Client: What surface of the target does this minibinder cover? The target is a bacterial SCP2 domain-containing protein.

Target sequence: MSLDALAEAVRGRAAGGPALDARVKFDLGADGFIVLDGTGPAPAVSIGDAPADVTLTMKAETLRRMVDGSLSPTMAYMTGKIKANGSLSVGMKLAALLDD

Starting binder: SEEEEKQIALELVVMALDAIIKVFEGKDKSEDPLDDEDVRNMVVFSLNLLKQFPDNELFKEAAKAGEEYLKTGDKEKARKAFKKYKKKLKKEQ

A model of the two together, with the target as the first chain:
Amino acid sequence: MSLDALAEAVRGRAAGGPALDARVKFDLGADGFIVLDGTGPAPAVSIGDAPADVTLTMKAETLRRMVDGSLSPTMAYMTGKIKANGSLSVGMKLAALLDD
Amino acid sequence: SEEEEKQIALELVVMALDAIIKVFEGKDKSEDPLDDEDVRNMVVFSLNLLKQFPDNELFKEAAKAGEEYLKTGDKEKARKAFKKYKKKLKKEQ
Repeated sequence: MSLDALAEAVRGRAAGGPALDARVKFDLGADGFIVLDGTGPAPAVSIGDAPADVTLTMKAETLRRMVDGSLSPTMAYMTGKIKANGSLSVGMKLAALLDD
Repeated sequence: SEEEEKQIALELVVMALDAIIKVFEGKDKSEDPLDDEDVRNMVVFSLNLLKQFPDNELFKEAAKAGEEYLKTGDKEKARKAFKKYKKKLKKEQ
């Protein structure tokens, strides 16, 4: 799955739920950065390193599994597959949006 | 807010304890079962959250139970303690 496709999948999951009202940065290491901006009337995504309220560091494969439903975001966090820095409440709102 | 962050931490610790207890009881039926390293990581995860609220006596007691498990590896003793503290922590929600 390309970085662009992954970013769109994240946007699509965010669009299906309540307003996030925050910015989330996905730090995928060598695979790059995705920023989900949930502060506007509709969620938007961008490729690149930009400021956010929480940064979630993970492998691109981890994010792919979360958006395709094969990995629980909360379980990934609790078992150390995600390193979170910033607002815990924003992180949990995002986890809910990504969870079926 | 600090109260909101505390409630989120409480919820996560309860979820972690529930998952760990299921592993110890042989009831982890997930497609991606938790191994011993996952259990250890979830205990450490829970300790890190509980310790953010050092004035809470219940959180300190629960953290001591987690620390004891990390030192001894005694799953049966941990199972009993984790069930007790899961119940007490849920009442704080």

Consultant: It covers a largely hydrophobic, mostly helical patch that includes the target's T74, M75, Y77, M78, T79, L88, S89 and M92. The binder lays its first two helices across it. All structures and outcomes here are computed predictions rather than measured results.

Client: Each mutant builds on the running best, initially the starting binder. What does F to K at position 45 do?

Consultant: The modelled interface improves, and this becomes the running best. From the second helix, K45 lies against the target's Y77 and M78, as phenylalanine does, while the binder's L12 gains contact with the target's T74, Y77 and M78. Lysine's flexible hydrocarbon stem may preserve local packing while letting the first helix settle closer.

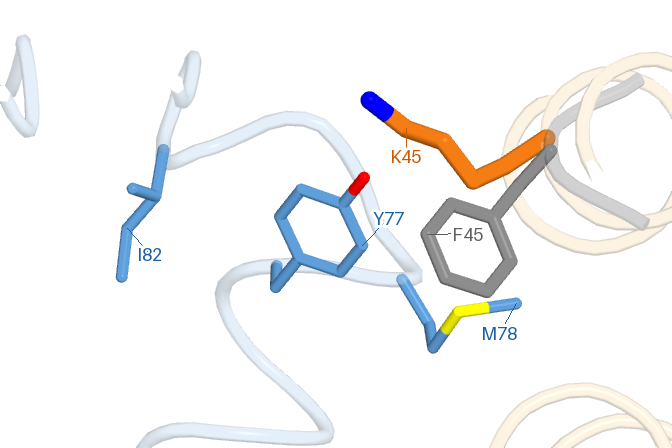
F to K at position 45 beside target Y77, M78 and I82, with the old side chain gray, the new one orange and target residues blue. These views use one predicted model apiece and draw its polar contacts as dashes; the description keeps to bonds found in a majority of the models.

Client: What about E to D at position 5 with M to F at position 15?

Consultant: Predicted affinity rises, and both first-helix substitutions are carried forward. Position 5 has no lasting target contact either way. F15 meets the target's T74 and M75, as methionine does in the preceding design, though the binder's L12 loses T74. The ring plausibly fills that spot better, but this pair alone cannot assign credit.

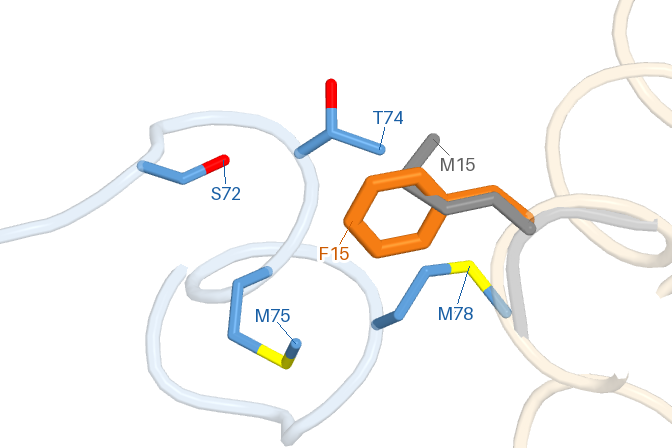
M to F at position 15, near target T74, M75 and M78.

Client: And K to V at position 6 with A to V at position 62?

Consultant: Predicted affinity is essentially unchanged, so the running best stands. These positions, in the first and third helices, make no persistent contact with the target before or after, which probably explains their tolerance.

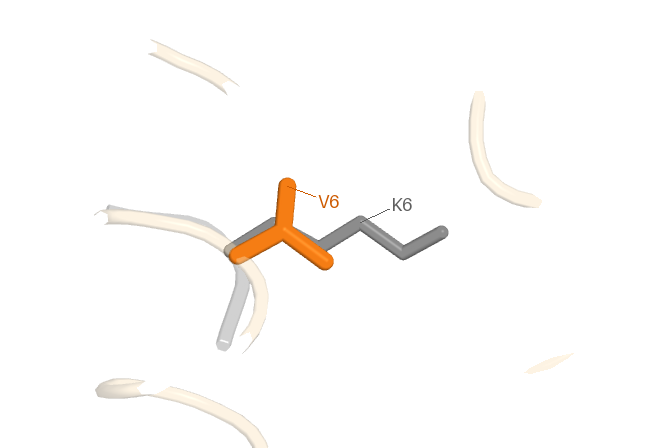
K to V at position 6, with no target residue close enough to draw.

Client: How does F to M at position 15 fare with D to S at position 38?

Consultant: It underperforms in silico. M15 keeps the target's T74 and M75 and adds M78. On the second helix, S38 still touches the target's T79 but loses aspartate's salt bridge to K81. Losing the ring, the charge pair or both may outweigh the contacts gained elsewhere.

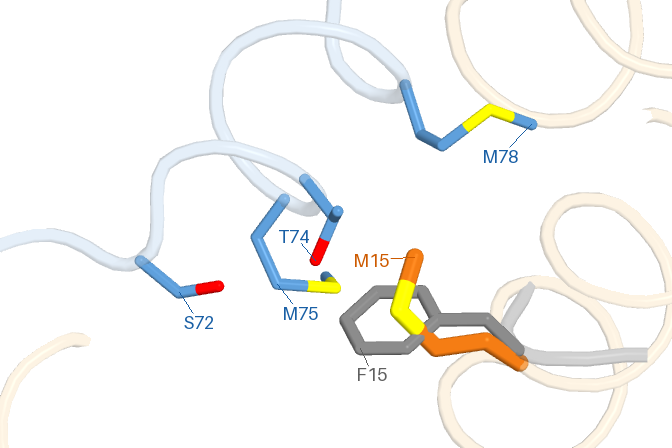
F to M at position 15, alongside target T74, M75 and M78.

Client: What happens with F to D at position 15 alone?

Consultant: Predicted affinity falls steeply. The ring's packing against the target's T74 and M75 disappears, and aspartate finds no stable partner. A short, charged side chain seems poorly suited to this greasy spot, and a salt bridge gained between the binder's D32 and the target's R65 does not compensate.

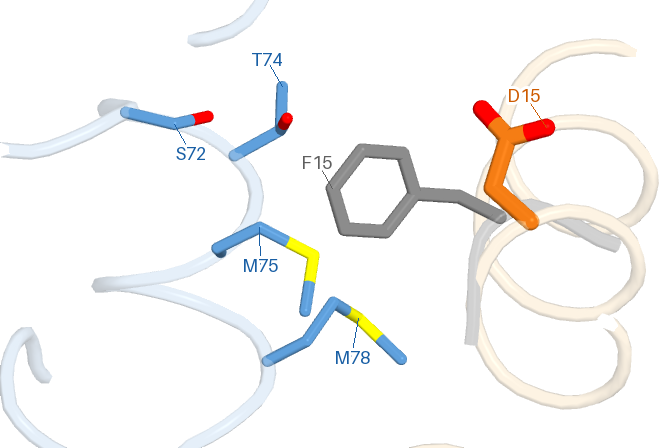
F to D at position 15, with target T74, M75 and M78.

Client: And K to G at position 45?

Consultant: The modelled interface deteriorates sharply. Where lysine rests on the target's Y77 and M78, glycine only grazes M78. The position apparently needs a side chain to cover that surface, and glycine may also loosen the helix.

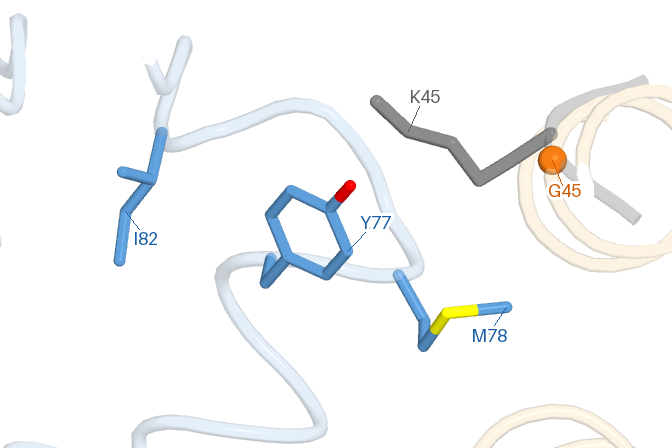
K to G at position 45, facing target Y77, M78 and I82.

Client: What about A to P at position 19 with K to F at position 45?

Consultant: This mutant underperforms badly in silico. P19 loses alanine's faint contact with the target's M75. F45 retains the target's Y77 and M78, but the binder's L12 loses both, reversing its earlier gain. Proline may also distort the first helix, so either substitution could contribute.

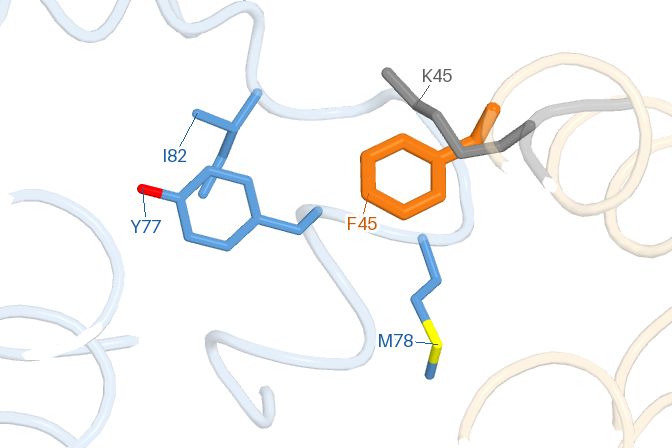
K to F at position 45, next to target Y77, M78 and I82.

Client: How does F to H at position 15 compare?

Consultant: Predicted affinity falls. Histidine still meets the target's T74 and M75, and new contacts appear elsewhere, so the contacts alone do not explain it. Its smaller, more polar ring may suit this surface less well, consistent with the larger penalty for aspartate.

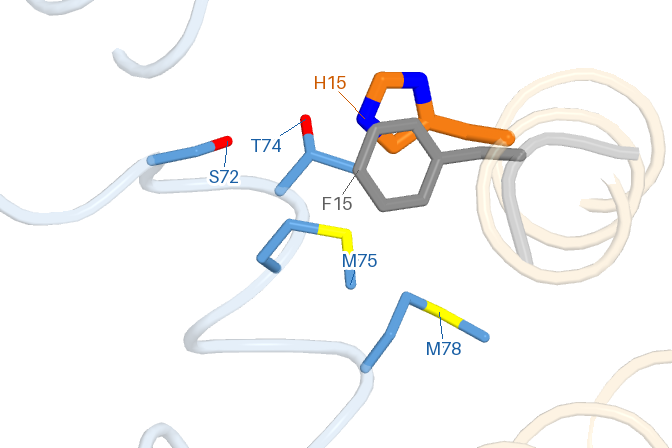
F to H at position 15, beside target T74, M75 and M78.

Client: What follows from I to V at position 8 and L to V at position 49?

Consultant: A large fall in predicted affinity. On the first helix, V8 keeps isoleucine's partners, the target's L88, S89 and M92. On the second, V49 no longer reaches the target's M78. Both side chains stay hydrophobic but shrink, suggesting that reach matters at one or both sites.

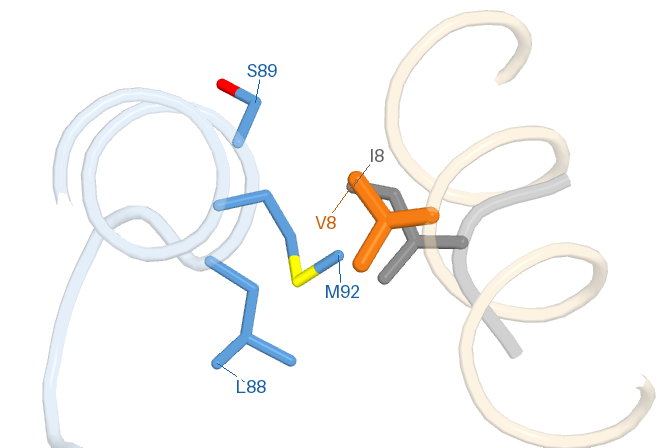
I to V at position 8, opposite target L88, S89 and M92.

Client: And I to W at position 8 with M to F at position 42?

Consultant: The modelled interface deteriorates severely, and the binder cannot be placed reliably. In the running best, I8 sits against the target's L88, S89 and M92, and the second helix's M42 against the target's M75, M78 and T79. Bulky rings might overcrowd either site, but their contacts are unknown.

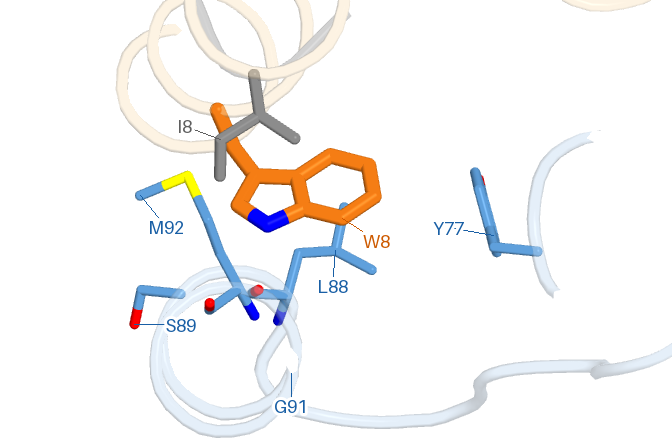
I to W at position 8, with target Y77, L88, S89 and M92.

Client: What about D to Y at position 38 with M to F at position 42?

Consultant: It underperforms by a wide margin in silico. Y38 keeps the target's T79 but forfeits the salt bridge to K81. F42 retains methionine's partners, while the binder's L49 comes away from the target's M78. The lost charge pair or a rigid ring disturbing nearby packing could be responsible, despite gains elsewhere.

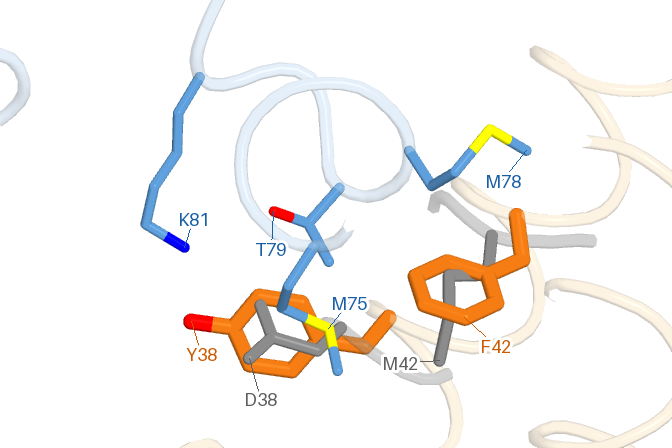
M to F at position 42 and D to Y at position 38, near target M75, M78, T79 and K81.

Client: What does L to F at position 12 do?

Consultant: Predicted affinity falls a long way. Leucine, on the first helix, nestles among the target's Y77, M78 and M92. Phenylalanine touches all of these and adds T74, so lost partners are not the explanation. I infer that the site fits leucine's shape and accommodates a ring only at a cost.

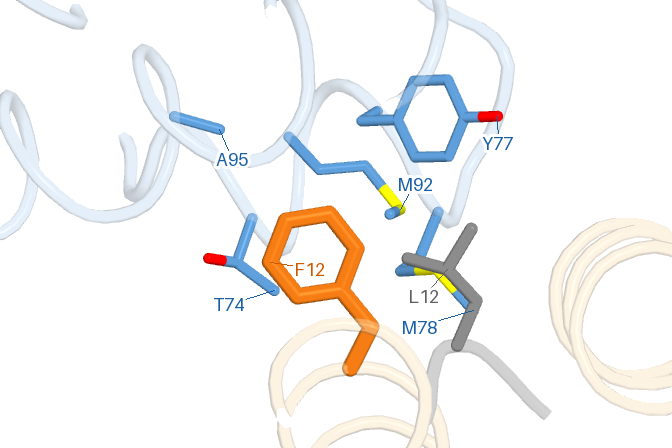
L to F at position 12, among target T74, Y77, M78 and M92.

Client: And A to V at position 9 with A to G at position 78?

Consultant: This mutant outperforms the running best in silico and replaces it. On the first helix, V9 brushes the target's L88, where alanine has no lasting contact. The binder's position 78, in the fourth helix, stays out of the interface. A little extra hydrophobic cover may help, but the contacts explain little, and neither substitution is isolated.

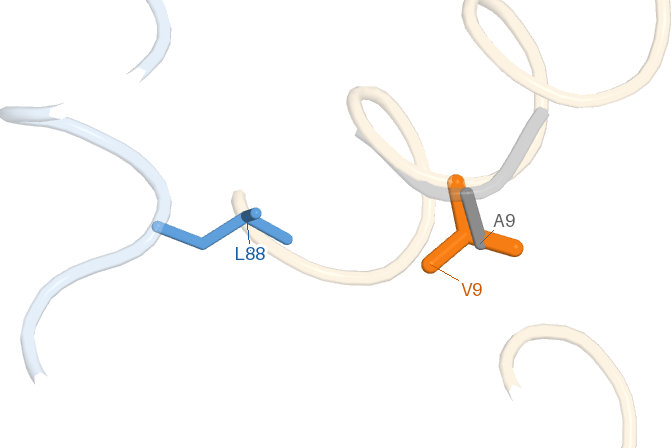
A to V at position 9, near target L88.

Client: How about E to I at position 11 with L to W at position 12?

Consultant: Predicted affinity falls drastically, with no dependable bound arrangement. Beforehand, the binder's E11 only skims the target's M92, whereas its L12 is seated against the target's Y77, M78 and M92. Oversized tryptophan would fit the phenylalanine result, though I11 may share the blame.

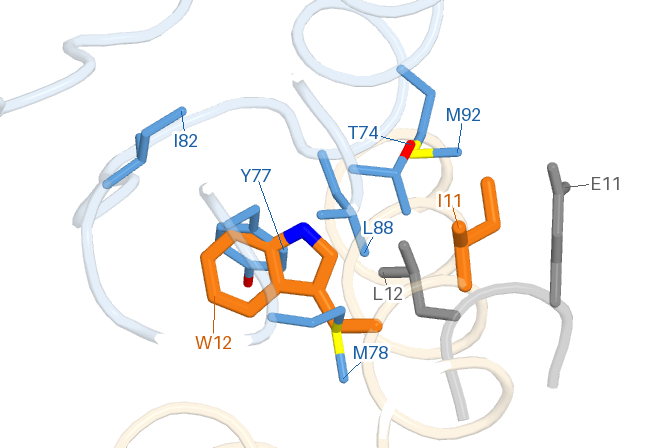
L to W at position 12 and E to I at position 11, overlaid on the earlier design's pose near target Y77, M78, L88 and M92.

Client: What comes of A to R at position 16 with L to M at position 49?

Consultant: The modelled interface deteriorates greatly, leaving the binder's placement uncertain. In the running best, the first helix's A16 lightly touches the target's M78, which the binder's L49 also covers. A long, charged arginine could crowd that area, or methionine could fit less well than leucine.

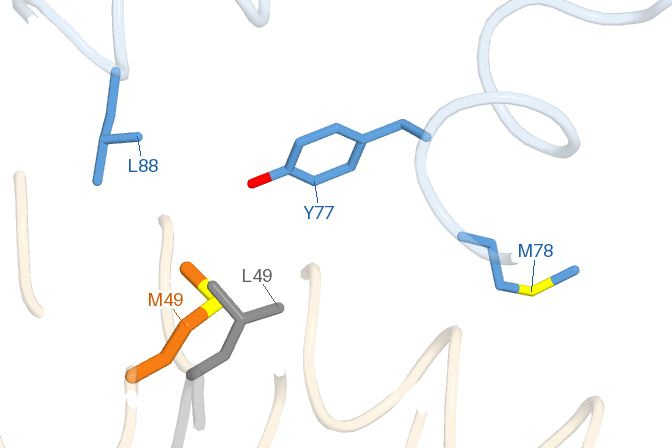
L to M at position 49, beside target Y77, M78 and L88.

Client: And V to A at position 44 with N to D at position 56?

Consultant: It performs about the same in silico and is not carried forward. Neither position 44 in the second helix nor position 56 in a loop engages the target, before or after. The binder's D32 and L34 pick up the target's R65 and M75, respectively, without evident benefit.

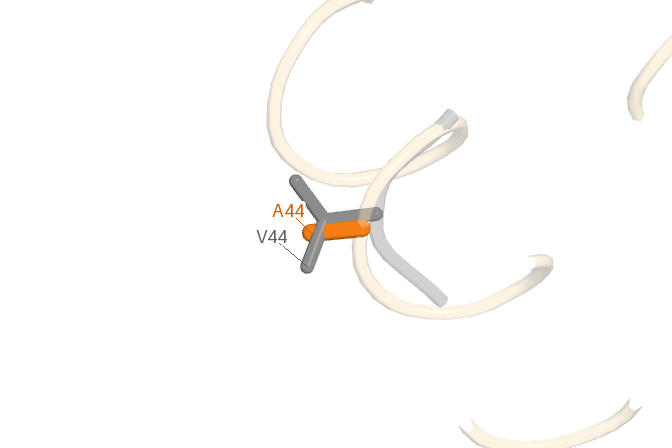
V to A at position 44, with no target residue near enough to show.

Client: What about L to Y at position 12 with N to E at position 41?

Consultant: The mutant underperforms heavily in silico, and its position on the target is unresolved. It replaces both the leucine lying against the target's Y77, M78 and M92 and the second-helix asparagine that hydrogen-bonds to the backbone of the target's T79. Tyrosine may be too bulky, and glutamate's charged side chain cannot donate a hydrogen bond; either could matter.

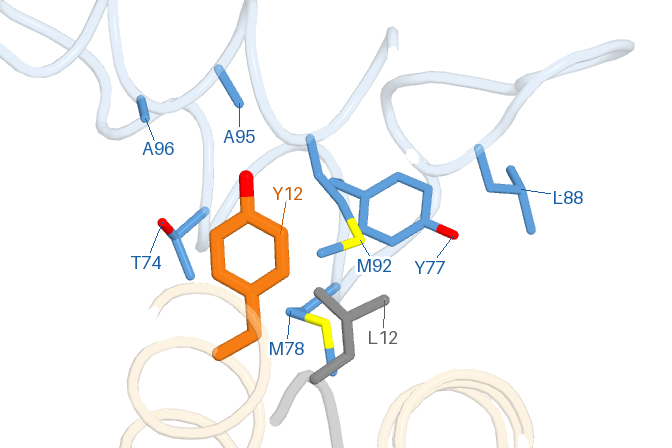
L to Y at position 12, amid target T74, Y77, M78 and M92.

Client: And I to Y at position 8 with N to T at position 41?

Consultant: Predicted affinity falls sharply. Y8 keeps the target's L88, S89 and M92, while T41 still touches the target's T79 but loses the backbone hydrogen bond. That loss is a plausible cause, although an awkward fit for tyrosine is also possible.

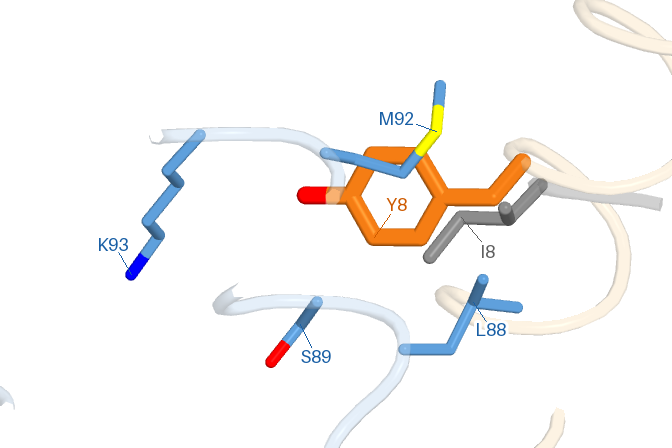
I to Y at position 8, against target L88, S89, M92 and K93.

Client: Which design is best overall?

Consultant: The one combining F to K at position 45, E to D at position 5, M to F at position 15, A to V at position 9 and A to G at position 78. It far outperforms the starting binder in silico, and its interface is predicted with confidence.

Its sequence: SEEEDKQIVLELVVFALDAIIKVFEGKDKSEDPLDDEDVRNMVVKSLNLLKQFPDNELFKEAAKAGEEYLKTGDKEKGRKAFKKYKKKLKKEQ

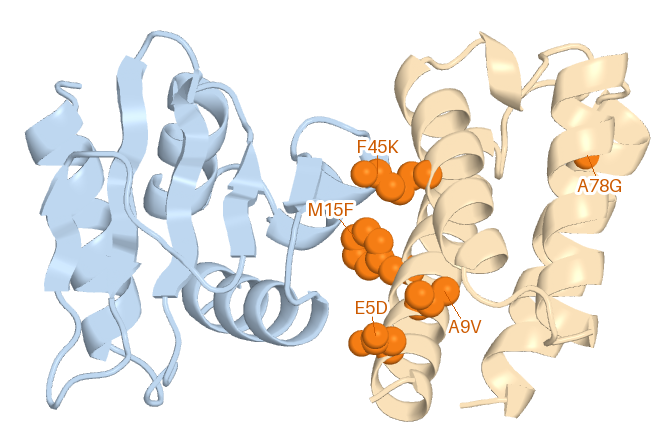
The whole final complex, with the target pale blue, the binder pale orange and side chains that differ from the start as orange spheres.

Client: So what does this target want from a binder?

Consultant: The predictions favor closely fitted hydrophobic side chains on two helices. On the binder's first helix, that means I8 against the target's L88, S89 and M92, leucine at position 12 against the target's Y77, M78 and M92, and a nonpolar ring at position 15 over the target's T74 and M75.

On the binder's second helix, they favor flexible M42, long-stemmed K45 and L49 around the target's M78. Beside these, the binder's D38 pairs with the target's K81, and its N41 hydrogen-bonds to the target's backbone at T79. The evidence is firmest for positions 12, 15 and 45, since the others change only in pairs.

The predictions argue against a ring at position 12, polar or charged residues at 15, and glycine or phenylalanine at 45. More tentatively, they discourage resizing the binder's I8, M42 or L49, giving up the polar contacts at 38 and 41, and placing arginine at 16 or proline at 19.